The target is a phage ABA sandwich domain-containing protein from Desulfovibrionaceae, or possibly one domain of it. Its binding site combines an exposed strand edge, a neighbouring helical surface and nearby loops.

Target sequence: MPDAKIEKVEKQLQQVFGDEMPANPTKDISAALQLAECLEAKGFSFAMKDCCPKSLDDSLWRAVFSKDETKFMAEDAQSAVAICVAAVDALSSE

Starting minibinder, 66 residues long: QRERSVSLFIYFEGGDILEVKASYYDKRGPPRYVFYARVPKSRITDEIIEELLDAAREFLREVAEQ

Predicted starting complex, target first:
Amino acid sequence: MPDAKIEKVEKQLQQVFGDEMPANPTKDISAALQLAECLEAKGFSFAMKDCCPKSLDDSLWRAVFSKDETKFMAEDAQSAVAICVAAVDALSSE
Amino acid sequence: QRERSVSLFIYFEGGDILEVKASYYDKRGPPRYVFYARVPKSRITDEIIEELLDAAREFLREVAEQ
């Protein structure tokens, strides 16, 4: 099931960014943060938190993009995936 | 009853800065211990982010042992 989520979000990112998409945004946190920078340039505010910071073996990340009074959020064990899913949701609402 | 808690955040601040902030609370009110690190957006790499997260988690482990 995680593979289907990742494949879906990568297709959606490709549709939105095309050739401007950074390499491996669902795997590399620096690439995912580049997407977050792009959304901030469009007027969104970005933040994320580790929902379970005391767990040394596992994490659940929540990424949030906010614009005006609307929030778009996603959770995933991998921080880069959480950012990408939230970003697609935010951009699809425009 | 839940006097002890922790938080760990990543966000952009000041237009050009990524901030990693970890806080430890042993009771109600402001945090007892705080860790933060700031890195310019132009210097963000996978390695730097992982190092900052490792440092933030190590900080939380150390303060929780007090």
């Amino acid at each position: 099931m995680p593979d289907a989520k990742i494949e879906k979000v990568e297709k959606q990112l490709q549709q939105v960014f095309g050739d401007e998409m950074p390499a491996n945004p669902t795997k590399d946190i620096s690439a995912a943060l580049q997407l977050a920078e792009c959304l901030e340039a469009k007027g969104f505010s970005f933040a994320m938190k580790d929902c379970c910071p005391k767990s040394l073996d596992d994490s659940l990340w929540r990424a949030v993009f906010s614009k005006d009074e609307t929030k778009f959020m996603a959770e995933d064990a991998q921080s880069a995936v959480a950012i990408c899913v939230a970003a697609v949701d935010a951009l699809s609402s425009e | 009853q839940r006097e002890r808690s922790v938080s760990l955040f990543i966000y952009f601040e000041g237009g050009d800065i990524l901030e990693v902030k970890a806080s430890y609370y042993d009771k109600r009110g402001p945090p007892r211990y705080v860790f933060y690190a700031r890195v310019p957006k132009s210097r963000i790499t996978d390695e730097i982010i992982e190092e900052l997260l490792d440092a933030a988690r190590e900080f939380l482990r150390e303060v929780a042992e007090q």

Every structure here is a computed model, and every effect on binding is estimated from those models rather than measured.

What happens when L8S and Y11T put small polar residues on the binder's first strand? The pair is predicted to be severely damaging. Binder Leu8 pairs its backbone with target Asp50 and rests against Trp61, while binder Tyr11 covers target Ala47. The candidate has no reliable bound arrangement, plausibly because too much nonpolar surface is lost.

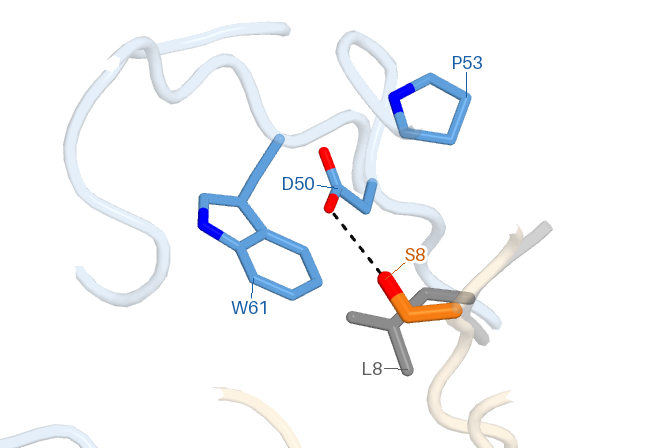
L8S is shown beside target Asp50, Pro53 and Trp61, with the old side chain gray, the new one orange and target residues blue. Only one of the repeated predictions is pictured each time, with dashes for its possible hydrogen bonds; the text goes by what most predictions agree on, which may be fewer bonds.

How does the starting design respond to F12P, L18I and R57H? It becomes a far poorer predicted binder, with no dependable placement. Originally, binder Phe12 nestles among target Ala36, Glu37, Glu40 and Phe46, Leu18 meets target Leu33, and Arg57 forms a salt bridge with target Asp50. Proline removes the aromatic ring and fits strands poorly, making it a likely culprit among the three.

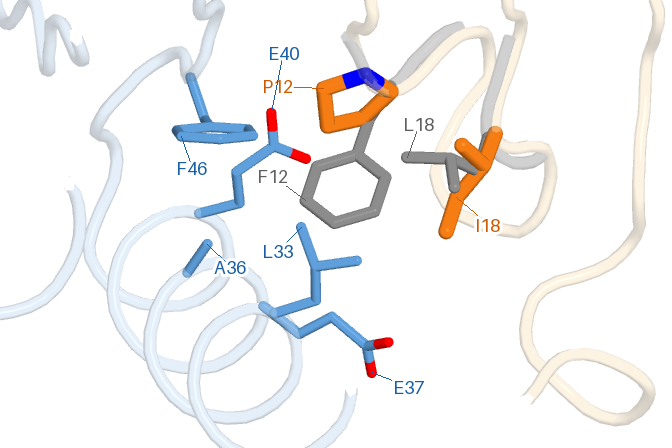
F12P and L18I are overlaid on the earlier pose, near target Leu33, Ala36, Glu37, Glu40 and Phe46.

What about F9L with D46A? These mutations are predicted to be tolerated, without a gain, and are not kept. Leucine preserves the contact with target Lys49. Alanine gives up binder Asp46's hydrogen bonds to target Ile29 and Ser30, but also removes a negative charge beside target Asp28, so loss and relief may cancel.

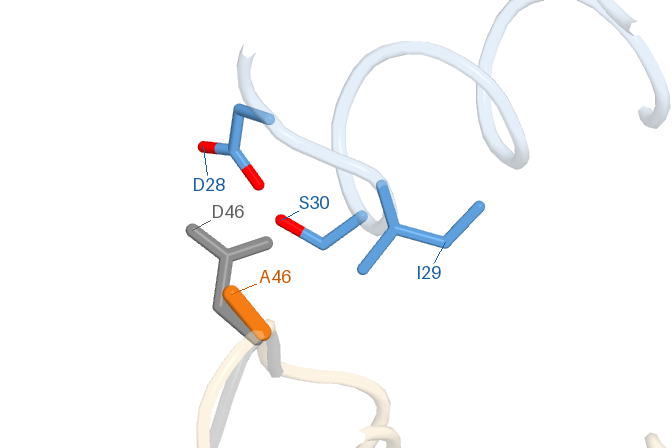
D46A is shown with target Asp28, Ile29 and Ser30.

What do V6A and I17L do together? They give a better predicted binder, which becomes the working design. On the first strand, alanine only grazes target Pro53, where valine had rested, and position 17 on the second strand has no lasting target contact either way. Binder Phe12 gains a contact with target Leu33, but the contacts do not clearly explain the improvement.

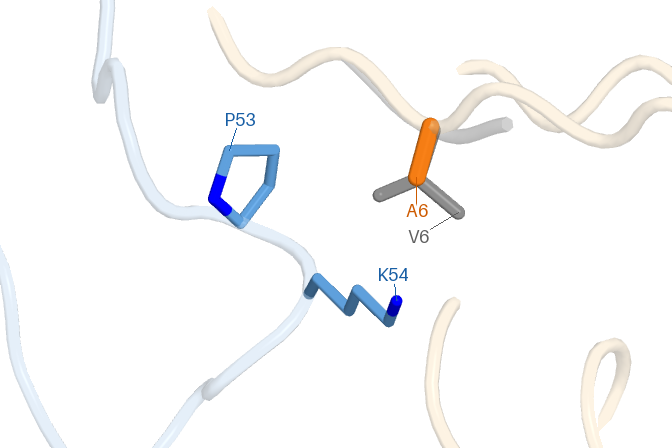
V6A is shown beside target Pro53 and Lys54.

Where do L8D, D46K and R57F take the working design? The predicted damage is large, and the complex becomes uncertain. Aspartate at binder position 8 would put a negative charge beside target Asp50, just as R57F removes the salt bridge to that residue. Lys46 might suit target Asp28, but any such benefit is hidden in this combination.

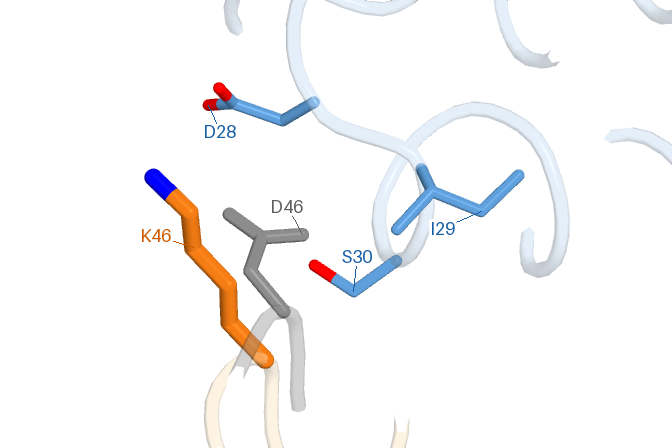
D46K is overlaid on the earlier pose beside target Asp28, Ile29 and Ser30.

How does a candidate with L18K and K41R fare? It is a much poorer predicted binder and cannot be placed reliably. Arginine retains the charge that the binder's loop residue Lys41 offers target Glu40. Suspicion therefore falls more on L18K, which would set a charge against the target's hydrophobic Leu33.

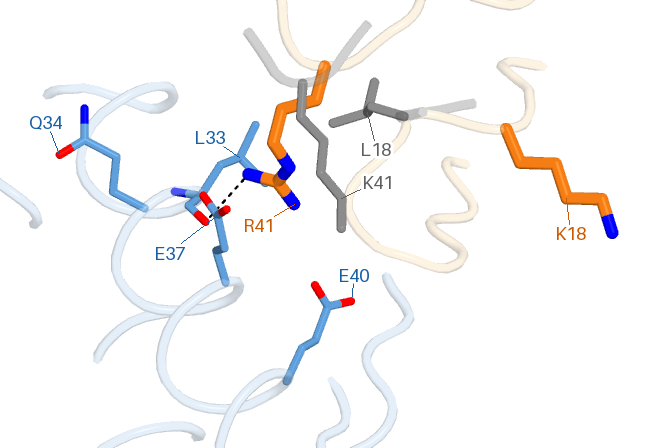
K41R and L18K are shown with target Leu33, Gln34, Glu37 and Glu40.

What follows from I10V and D46T? Predicted binding is about unchanged, so the working design stays. Binder Val10 keeps the backbone hydrogen bond to target Met48 but loses target Trp61, and Phe12 loses target Leu33. Possibly in compensation, Thr46 at the start of the binder's helix hydrogen-bonds to target Asp28 and Ser30 without charge repulsion.

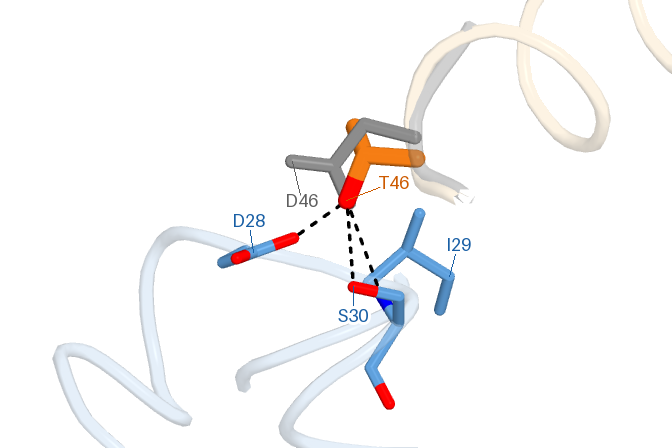
D46T is shown with target Asp28, Ile29 and Ser30.

And if the first strand takes L8Y and F9E? This is predicted to be highly damaging, leaving no trustworthy complex. Glutamate might seem a good partner for target Lys49, but it sacrifices a ring lying along that side chain. Tyrosine may also be too bulky or polar between target Asp50 and Trp61.

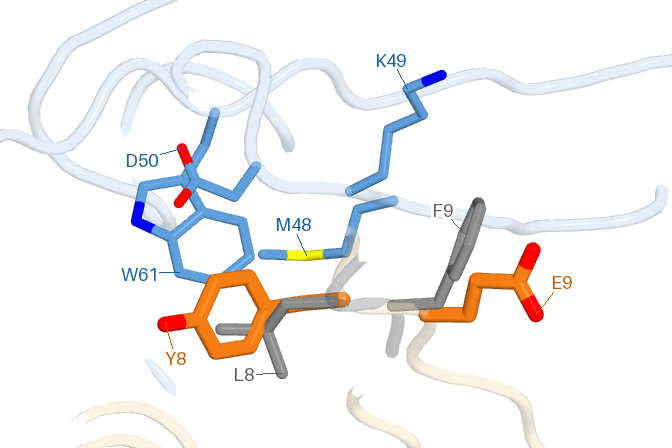
L8Y and F9E are shown with target Met48, Lys49, Asp50 and Trp61.

What if I10V comes with E3N and L52M instead? The trio is predicted to be advantageous and is carried forward. This time binder Val10 touches both target Met48 and Trp61, as isoleucine does. Binder positions 3, in a loop, and 52, in the helix, make no persistent target contact, while Phe12 loses target Leu33 and Arg57 loses a hydrogen bond to target Ser59. These contacts leave the gain unexplained.

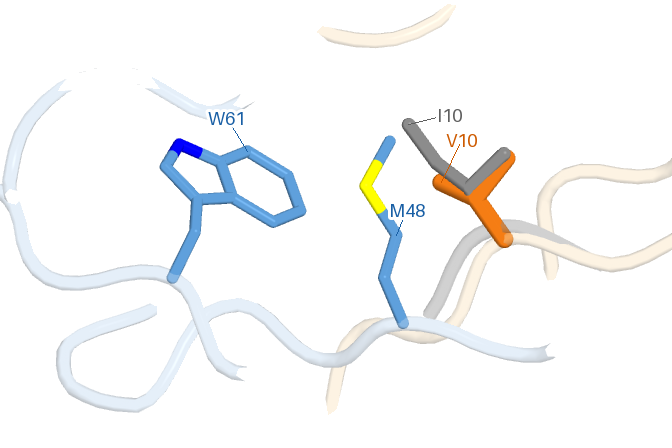
I10V is shown against target Met48 and Trp61.

What comes of G29R and A64L? The result is a better predicted binder, and both join the working design. Leu64, near the end of the binder's helix, reaches target Lys54, which alanine does not. Binder Ala6 and Arg61 also settle against target Pro53 and Leu56, respectively. Fuller coverage of this target loop may explain the gain, though the binder's Arg29, in a loop without regular target contact, could help indirectly.

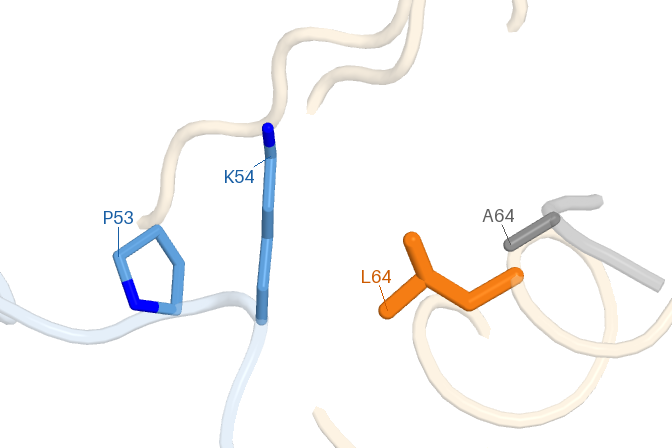
A64L is shown beside target Pro53 and Lys54.

How do V10A, F12R and D46V play out? They are predicted to do heavy damage, and no convincing complex emerges. Alanine offers less surface to target Met48 and Trp61, arginine replaces the ring beside target Phe46, and valine's side chain cannot hydrogen-bond to target Ser30. The target's nearby glutamates apparently do not rescue a candidate carrying arginine here.

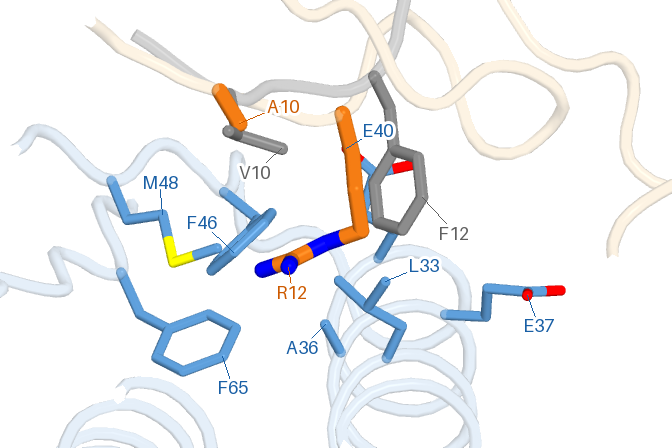
F12R and V10A are overlaid on the earlier pose among target Leu33, Ala36, Glu37, Glu40, Phe46, Met48 and Phe65.

What is the effect of R4Y with K41N? The candidate is a poorer predicted binder. Binder Tyr4 leans on target Lys54 but lacks Arg4's backbone hydrogen bond to it. Binder Asn41 hydrogen-bonds to target Glu37 but forfeits the salt bridge to Glu40, suggesting that this acidic patch prefers a positive partner.

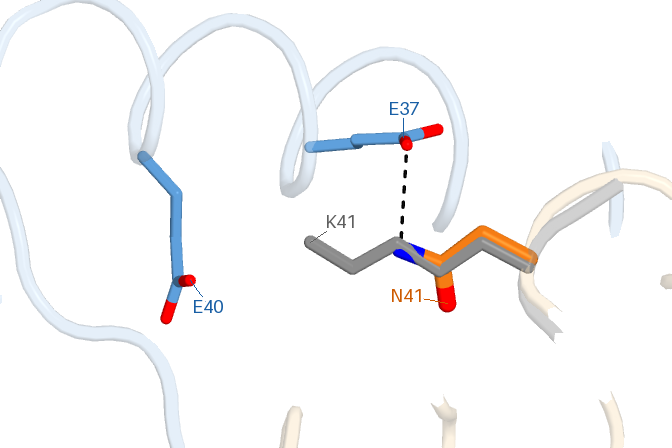
K41N is shown with target Glu37 and Glu40.

How do the conservative mutations L8F, I44V and R57K compare? Together they are predicted to be damaging. Binder Phe8 retains target Asp50 and Trp61, and Val44 retains target Ser30. Lys57 even adds a salt bridge to target Asp50 and contacts with Ser55 and Leu56, where Arg57 by now only brushes target Trp61. The contacts do not account for the decline.

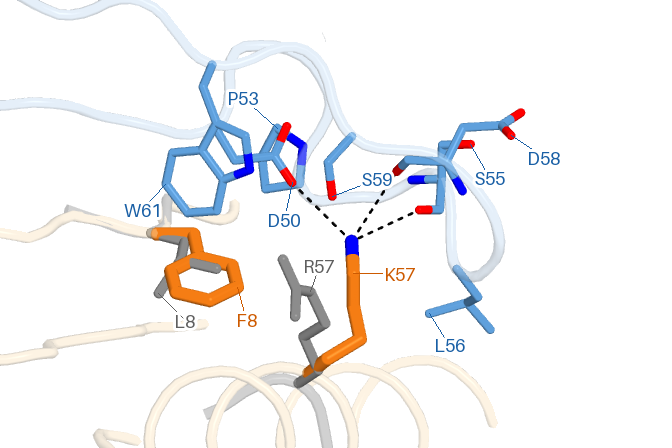
L8F and R57K are shown with target Asp50, Pro53, Ser55, Leu56, Asp58, Ser59 and Trp61.

What does F12Y bring alongside R57M? A far poorer predicted binder results, its position on the target unresolved. Because binder Arg57 makes so little contact in the working design, tyrosine's hydroxyl is the likelier cause, perhaps finding no room near target Ala36 and Phe46.

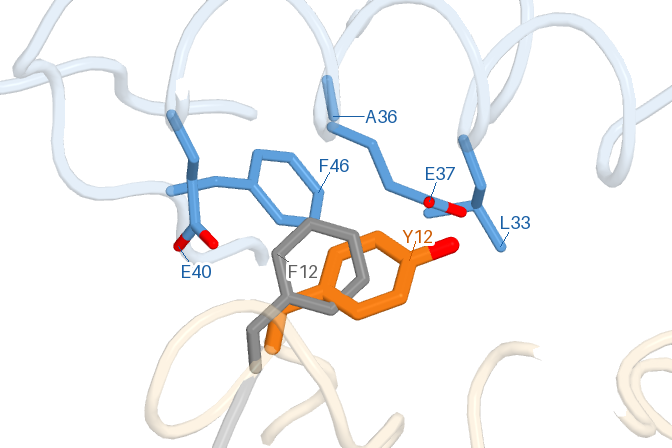
F12Y is overlaid on the earlier pose among target Leu33, Ala36, Glu37, Glu40 and Phe46.

What happens with A6R and F12Q? They are predicted to be strongly damaging. Binder Gln12 only skims target Glu40 and Phe46, where phenylalanine fits closely. Arg6 trades target Pro53 and Lys54 for Leu56 and the Cys52 backbone, while binder Arg4 and Leu64 lose Lys54 too. New contacts from binder Leu60 to target Leu56 and binder Arg61 to target Asp57 apparently cannot compensate.

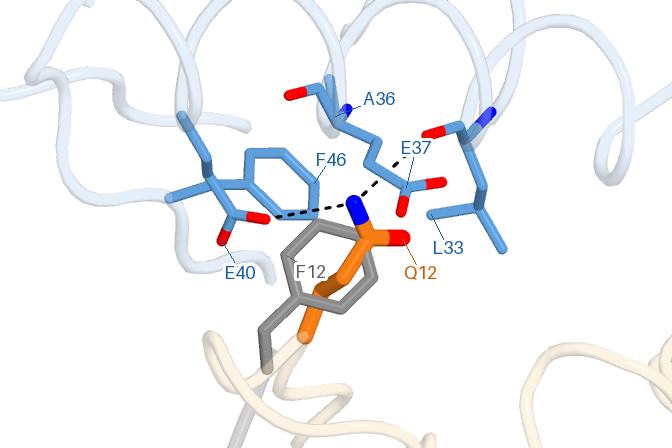
F12Q is shown with target Leu33, Ala36, Glu37, Glu40 and Phe46.

How does the working design take A6E and L53D? It becomes a much poorer predicted binder, without a credible bound model. Binder Ala6 sits against target Pro53 and Lys54, and Leu53 in the binder's helix covers target Trp61. Burying a carboxylate in either place is probably costly.

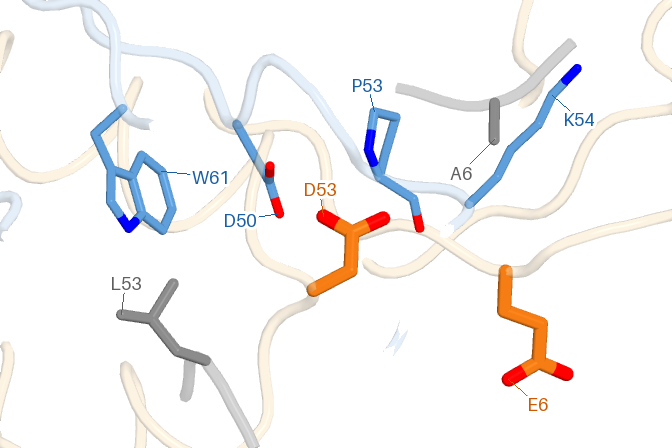
A6E and L53D are overlaid on the earlier pose near target Asp50, Pro53, Lys54 and Trp61.

The best design overall carries E3N, V6A, I10V, I17L, G29R, L52M and A64L. It is a far better predicted binder than the start, with a confidently modelled interface.

Its sequence is: QRNRSASLFVYFEGGDLLEVKASYYDKRRPPRYVFYARVPKSRITDEIIEEMLDAAREFLREVLEQ

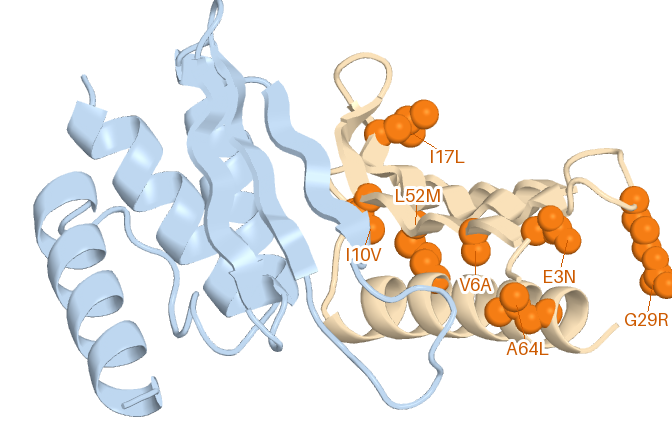
The final complex shows the target in pale blue and the binder in pale orange, with side chains that differ from the start as orange spheres.

What, then, does this target want? The predictions favor a binder strand whose positions 8 and 10 pair with the backbone of target Asp50 and Met48, with aliphatic side chains at binder positions 8, 10 and 53 around target Trp61. Against the target's helical surface, they favor phenylalanine at 12, hydrophobic residues at 18 and 49, and lysine at 41 facing target Glu40. Along the target's Pro53 and Lys54, they favor binder Arg4, a small Ala6 and Leu64. Binder position 46 appears flexible, accepting alanine or threonine, and position 9 accepts leucine. Although every mutation comes in combination, the pattern argues against replacing binder Phe12 or Leu8, and against putting charged or small polar side chains into the hydrophobic contacts.